Interviewer: The target is a DUF536 domain-containing protein from Vagococcus lutrae.

Target sequence: MEGMTFRQVSDKADIARTTVYTRLKNIEVLNNELYNSYVFMDNNGTRRIRNEKVDEVIEIISSDNFPNNIELSQTVQTEDLIGTDIEAIKTLTEQLEYERDRYEKLFERYTELVDQVQSNSDRLLQITENQQVIMREHKLLDNSDKVHQQEIKEKPKEVIPDEQIKKTSWISKLFGK

Starting minibinder: SIKEQLKIMRESIYIRIMKILKEIGDKELTKQLRKLTDKAYEQGSLRILEKIYKLAKRILERERAQ

Computed backbone of the complex, before any changes:
Amino acid sequence: MEGMTFRQVSDKADIARTTVYTRLKNIEVLNNELYNSYVFMDNNGTRRIRNEKVDEVIEIISSDNFPNNIELSQTVQTEDLIGTDIEAIKTLTEQLEYERDRYEKLFERYTELVDQVQSNSDRLLQITENQQVIMREHKLLDNSDKVHQQEIKEKPKEVIPDEQIKKTSWISKLFGK
Amino acid sequence: SIKEQLKIMRESIYIRIMKILKEIGDKELTKQLRKLTDKAYEQGSLRILEKIYKLAKRILERERAQ
């Protein structure tokens, strides 16, 4: 039976070894059947992750649904639980609120990125419309039907005057004459 | 799917926490823990659910040792 040690998985996934151990322990506690499908004991008593399951394990333990890998790997002694039970509840409540706030900020940044992508797509569409204006001129020379959509867009044809390799007259002037 | 497996783990730990809190009994402390657990589950925070589970186990073990 072949498998990777937790250290080998840590190296492969670029995740701290203690994080790998902790997250596999969580899987063991929460879903022992799944854990045993992933992990086995070799002949020397070393825990290994089955080779066919390594990628799946890495994906689970690296999931963005685990909110803070660094804090988990550093809370070996449950320091967040030091003090009275009431203080522990307060600390966990504060950590939960911190996680929510961070996710909200990440979502805002994601939304800004989506808006940027949409703006870039609009610019790309404008470049394509310029290209279609040039193609329309080509069709007119070939006696093309004038019913074609006027893909002439007011501003974009000035942006890319020689992008059209299919317009041989323009390219010939630049390269070969 | 990985997302479904993570959801199953969140549900499993939620159930385990609630069983521990039921065994501890009806106290102001367990009322606070139930509220925190519900909030963490709603947020999808497996990390905080794990810490709540450890705290609930610590409390239960203290009660049993007395």
């Amino acid at each position: 039976m072949e498998g990777m040690t937790f250290r080998q998985v840590s190296d492969k996934a670029d995740i701290a070894r203690t994080t790998v151990y902790t997250r596999l322990k969580n899987i063991e506690v929460l879903n022992n059947e799944l854990y045993n499908s992933y992990v086995f004991m070799d002949n020397n008593g070393t825990r290994r992750i089955r080779n066919e399951k390594v990628d799946e394990v890495i994906e689970i333990i690296s999931s963005d649904n685990f909110p803070n890998n660094i804090e988990l790997s550093q809370t070996v002694q449950t320091e967040d639980l030091i003090g009275t039970d009431i203080e522990a509840i307060k600390t966990l409540t504060e950590q939960l609120e911190y996680e929510r706030d961070r996710y909200e900020k990440l979502f805002e940044r994601y939304t800004e990125l989506v808006d940027q992508v949409q703006s870039n797509s609009d610019r790309l569409l404008q470049i394509t419309e310029n290209q279609q204006v040039i193609m329309r001129e080509h069709k007119l020379l070939d006696n093309s039907d004038k019913v074609h959509q006027q893909e002439i867009k007011e501003k974009p044809k000035e942006v890319i005057p020689d992008e059209q390799i299919k317009k041989t007259s323009w390219i010939s002037k630049l390269f070969g004459k | 799917s990985i997302k479904e497996q993570l959801k199953i783990m969140r549900e499993s730990i939620y159930i385990r926490i609630m069983k521990i809190l039921k065994e501890i009994g009806d106290k102001e402390l367990t009322k606070q823990l139930r509220k925190l657990t519900d909030k963490a589950y709603e947020q999808g925070s497996l990390r905080i659910l794990e810490k709540i589970y450890k705290l609930a186990k610590r409390i239960l073990e203290r009660e049993r040792a007395q």

Designer: Every structure and outcome discussed here comes from prediction, not from measurement.

Interviewer: The first step is R16M, in the binder's helix 1, where arginine hydrogen-bonds to the backbone of target V29. What happens?

Designer: The modelled interface holds level, so the starting design remains our reference, the best so far. Methionine rests against V29, and that packing may offset the lost bond.

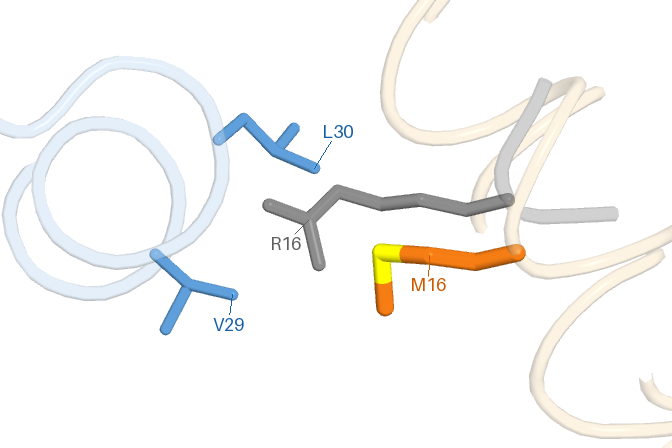
R16M near target V29 and L30, with the old side chain gray, the new one orange and target residues blue. In every panel, a dashed line is a polar contact in that particular model; some don't hold up in repeat predictions, and the text doesn't count them.

Interviewer: In helix 3, L46 only grazes target N65 and F66. What about L46W?

Designer: The calculation has no preference. Tryptophan finds no lasting partner on the target, so its extra surface apparently goes unused.

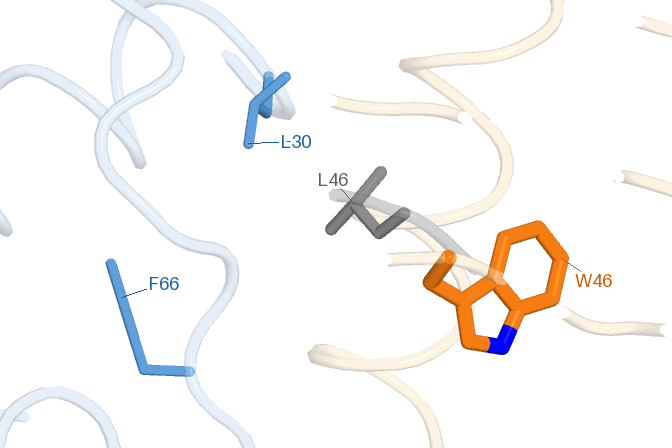
L46W beside target L30 and F66.

Interviewer: E50R reverses a charge in helix 3, where glutamate hydrogen-bonds to target N26. How does it fare?

Designer: It ties with the reference. Arginine lies against target N68 instead, perhaps trading one modest contact for another.

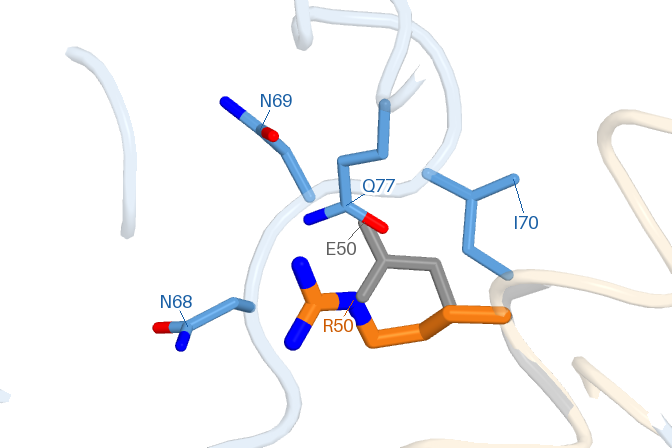
E50R near target N68, N69 and I70, with the old binder laid onto the new pose.

Interviewer: Farther along that helix, R62 forms a salt bridge with target D85. What does R62K do?

Designer: It makes no appreciable difference. Lysine keeps the positive charge and the bridge, which probably makes it an adequate substitute.

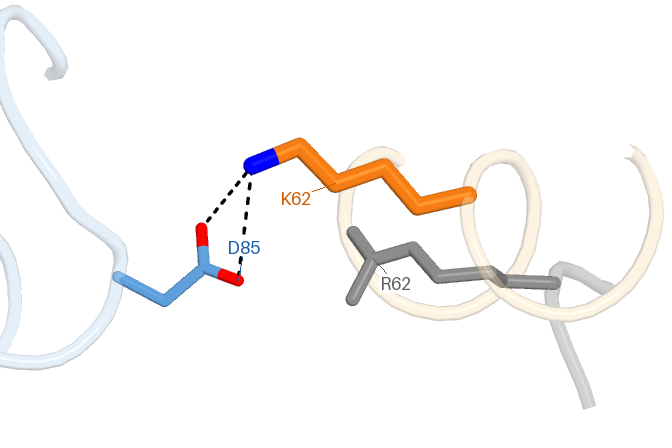
R62K beside target D85.

Interviewer: M9, in helix 1, sits against target I27 and L30. And M9L?

Designer: The outcome is neutral. Leucine keeps I27 and exchanges L30 for target L34, suggesting that this hydrophobic patch accepts either side chain.

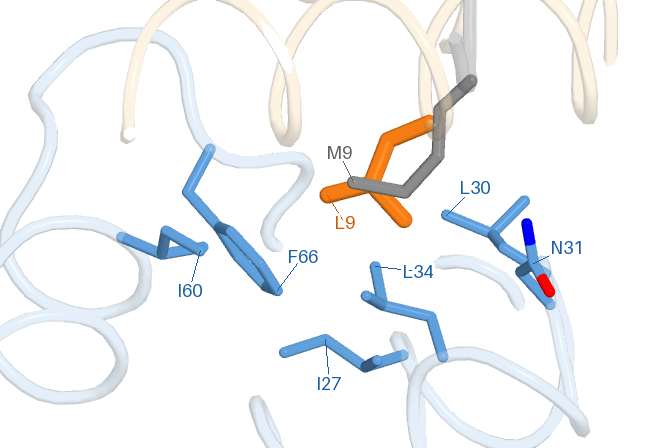
M9L among target I27, L30, L34, I60 and F66.

Interviewer: E50A removes the glutamate that bonds to target N26. What follows?

Designer: The modelled interface improves, and E50A enters the reference. Alanine nestles against target P67, while binder R47 gains a backbone-to-backbone hydrogen bond with target N65. A small side chain may let helix 3 settle against this target loop in a way that glutamate and arginine do not.

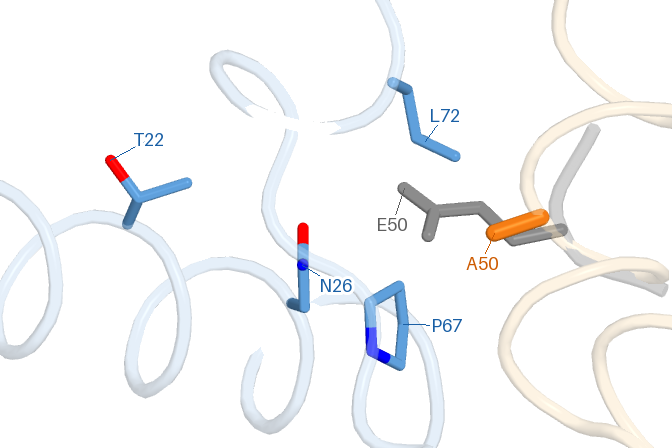
E50A with target N26, P67 and L72.

Interviewer: R47, early in helix 3, now touches target N65, bonds to its backbone and forms a salt bridge with target E99. What about R47Y?

Designer: It is strongly disfavored by the calculation. The binder cannot be placed reliably, so there are no new contacts to interpret. Tyrosine lacks the charge to pair with E99, and its rigid ring may also fit poorly beside N65.

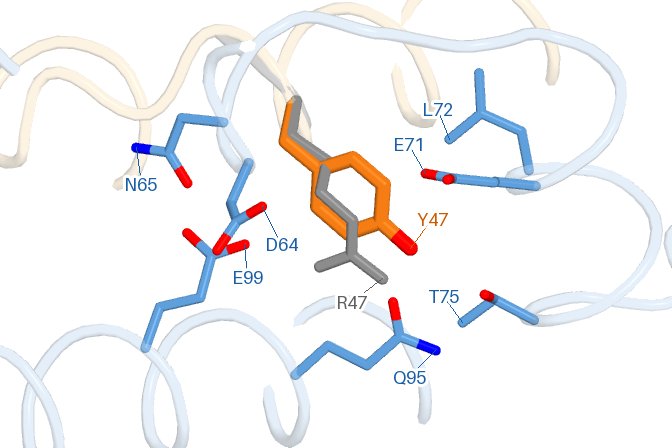
R47Y laid onto the earlier design's pose, near target N65, Q95 and E99.

Interviewer: In helix 2, L33 leans on target I89. How does L33Y compare?

Designer: The modelled interface deteriorates, although tyrosine keeps I89 and adds a hydrogen bond to the backbone of target D85. The contacts do not explain the decline, though the ring may be awkward to accommodate.

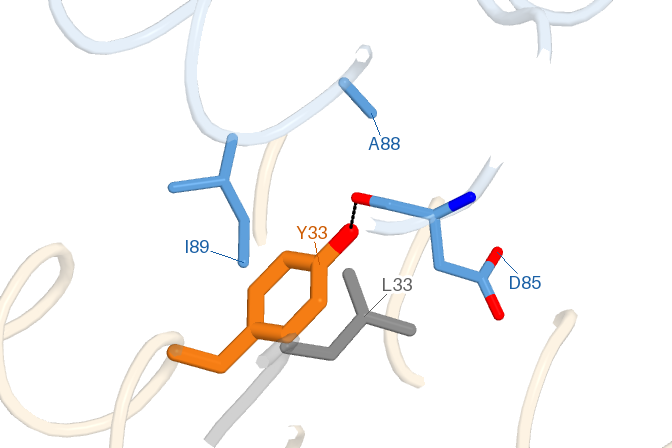
L33Y beside target D85, A88 and I89.

Interviewer: With E50A in place, binder L46 lies against target F66 and P67. What does L46F bring?

Designer: The calculation disfavors it. Phenylalanine retains only P67, and the binder loses the R47 backbone bond to target N65, the A50 contact with P67 and the M9 contact with F66. The ring probably disturbs the fit against the loop. Tryptophan's neutral result comes from a design without E50A, where that close fit is absent.

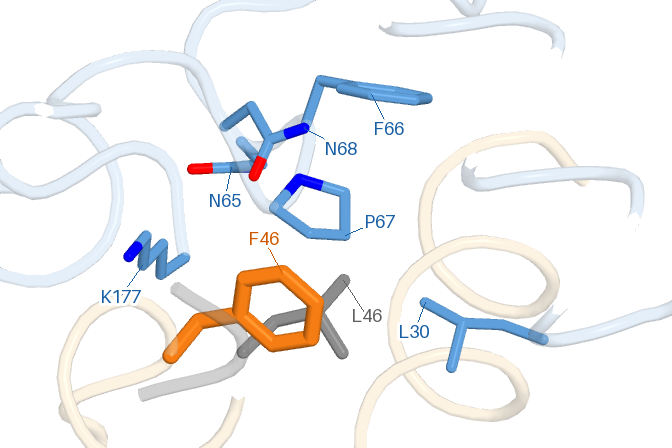
L46F with target N65, F66 and P67.

Interviewer: R62H replaces the helix 3 arginine that pairs with target D85. What is the result?

Designer: Essentially a draw. Histidine only brushes D85, so this salt bridge seems dispensable, perhaps because binder R58 also pairs with that aspartate.

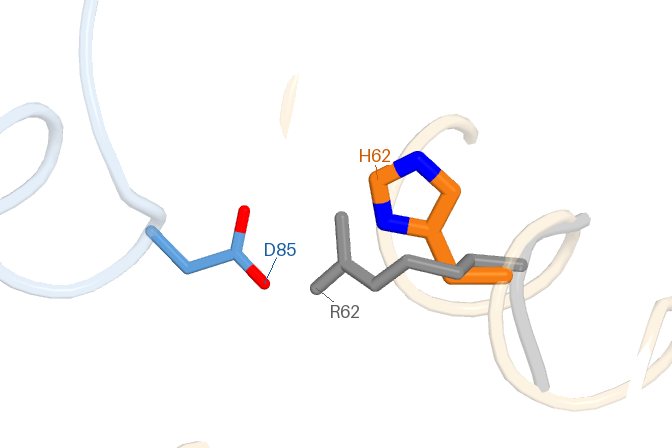
R62H near target D85, with the old binder laid onto the new pose.

Interviewer: K51, in helix 3, touches target L92 and hydrogen-bonds to target Q95. What about K51E?

Designer: The modelled interface is about as good as before. Glutamate still touches L92, and binder R47 picks up a bond to Q95, which may compensate.

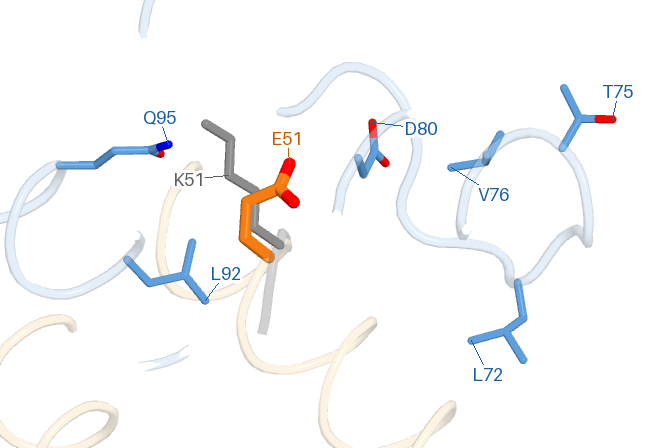
K51E among target D80, L92 and Q95.

Interviewer: In helix 1, Q5 hydrogen-bonds to target N31 and touches target L34. How does Q5L fare?

Designer: This mutation is disfavored by the calculation. Leucine reaches target L34 and I60 but gives up the N31 bond. Binder I2 also loses target E56, L46 loses target F66, and R47 loses its backbone bond to target N65. The branched side chain may nudge the binder out of position.

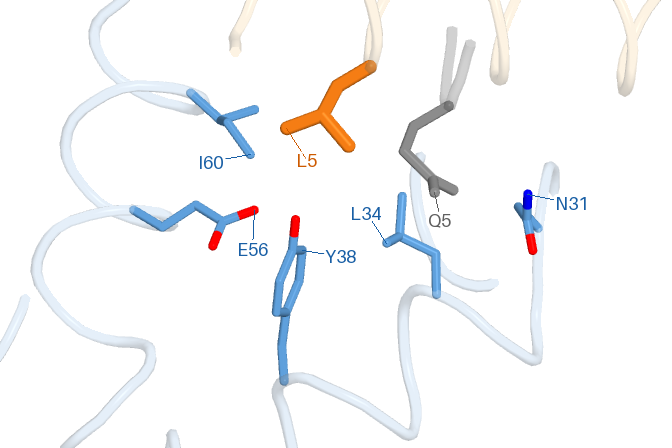
Q5L with target N31, L34, E56 and I60.

Interviewer: I13, in the same helix, has only marginal contact with target L30. And I13F?

Designer: Here the modelled interface deteriorates. Phenylalanine meets L30 more fully, but binder S12 loses its packing there and binder Q5 its bond to target N31. The ring seems to gain contact at its neighbors' expense.

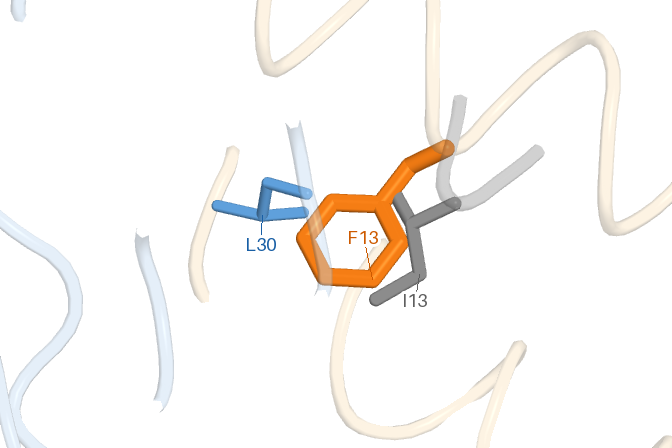
I13F beside target L30.

Interviewer: L6, also in helix 1, rests on target F66. What does L6I do?

Designer: It comes out even, and the reference stays. Isoleucine has no persistent target contact, so leucine's contribution may be small, or balanced by new contacts such as binder Y53 with target I70.

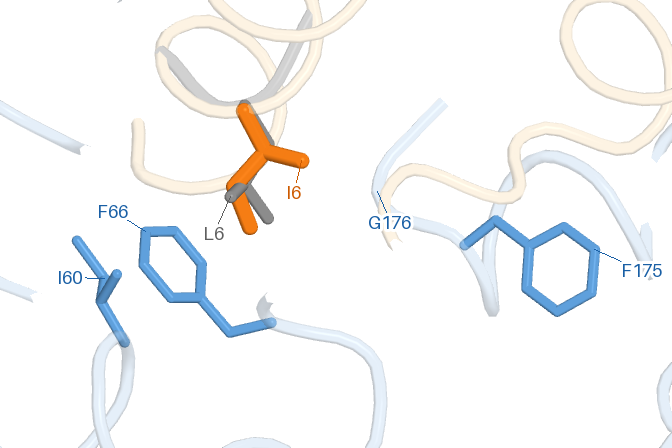
L6I near target I60 and F66.

Interviewer: Q5A trims the glutamine that meets target N31 and L34. What happens?

Designer: It is favored by the calculation and joins E50A in the reference. Alanine keeps L34 without the N31 bond. Binder M9 gains L34, the L46 backbone bonds to target N65, and K51 forms a salt bridge with target D80, though some packing elsewhere is lost. Given leucine's result, small size probably matters more here than hydrophobicity.

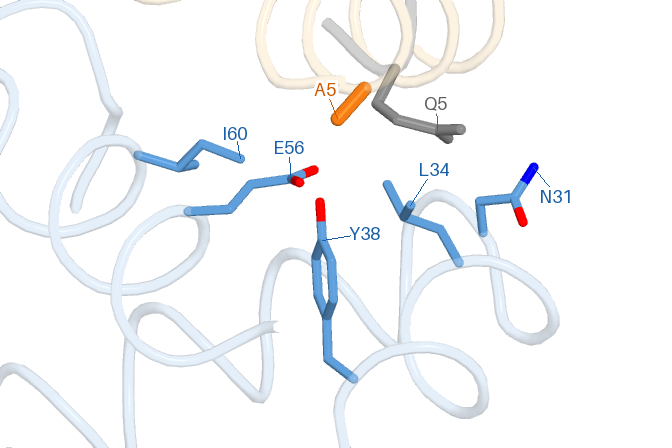
Q5A with target N31, L34 and I60.

Interviewer: S1, at the binder's tip before helix 1, scarcely reaches target E56. What about S1A?

Designer: The modelled interface deteriorates, so serine stays. Alanine has the same faint contact, and the contacts offer no explanation. Serine often caps the start of a helix, so a lost cap is one possibility.

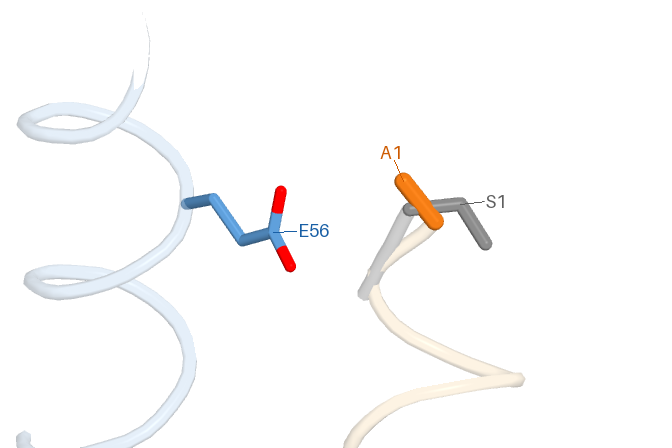
S1A near target E56.

Interviewer: Y53, in helix 3, lies against target I70. How does Y53L compare?

Designer: The calculation favors it, and it is carried forward. Leucine hardly touches I70, but binder M9 and I13 both reach target P67, and the S12 hydrogen bond moves from the backbone of target L30 to target N31. The benefit looks indirect: removing the ring may let the target loop approach helix 1.

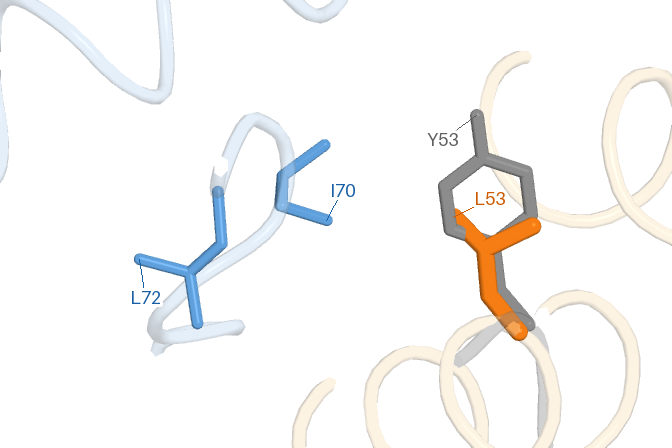
Y53L beside target I70 and L72.

Interviewer: K3, in helix 1, has no stable contact with the target. What does K3R change?

Designer: The result is level, and lysine is kept. Arginine finds no partner either, which fits a position outside the interface.

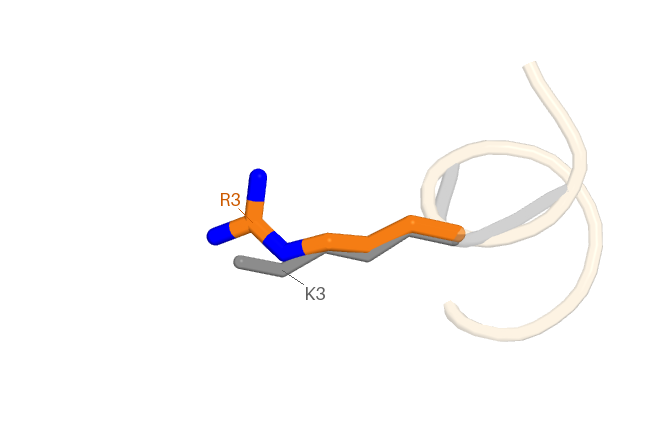
K3R, with no target residue near enough to draw.

Interviewer: Which design is best overall?

Designer: The one carrying Q5A+E50A+Y53L, each a change to a smaller side chain. Its modelled interface improves greatly on the start and is confidently predicted, though real binding remains unknown.

Final sequence: SIKEALKIMRESIYIRIMKILKEIGDKELTKQLRKLTDKAYEQGSLRILAKILKLAKRILERERAQ

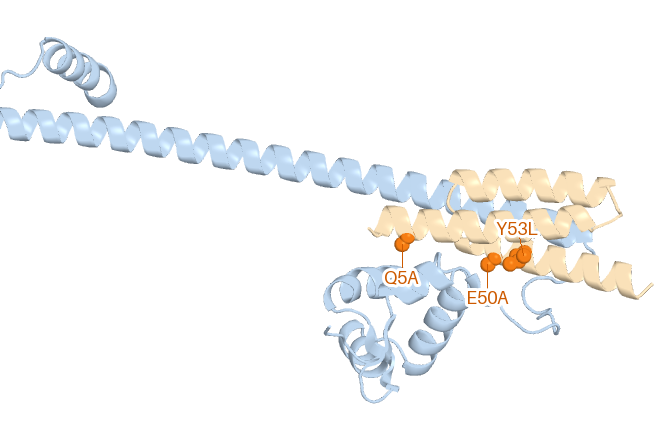
The final complex, with the target pale blue, the binder pale orange and the side chains of Q5A+E50A+Y53L as orange spheres.

Interviewer: What does this target want from a binder?

Designer: The predictions favor contact with three regions. First, target L30 and L34 take nonpolar side chains from binder A5, I8, M9 and I13, with hydrogen bonds from S12 and R16 alongside. Alanine does best among the residues tried at position 5, while leucine at 9 and methionine at 16 are tolerated.

Second, the target loop from N65 to I70 meets the start of helix 3. Target N65 bonds to the binder's backbone, and target P67 sits against binder L46 and A50. Alanine at 50 and leucine at 53 appear to leave this loop room.

Third, the target helix bearing I89, L92 and L96 takes aliphatic side chains from binder L33, L36, A40 and I48. Positive charges flank them, with binder R47 pairing with target E99 and binder R58 with target D85. The calculation favors keeping arginine at 47, whereas the charges at 51 and 62 seem negotiable.

The predictions argue against tyrosine at binder position 47 above all, and also against phenylalanine at 13 or 46, tyrosine at 33, leucine at 5 and alanine at 1. They generally favor compact side chains that let the surrounding contacts form over bulky ones that add a contact of their own.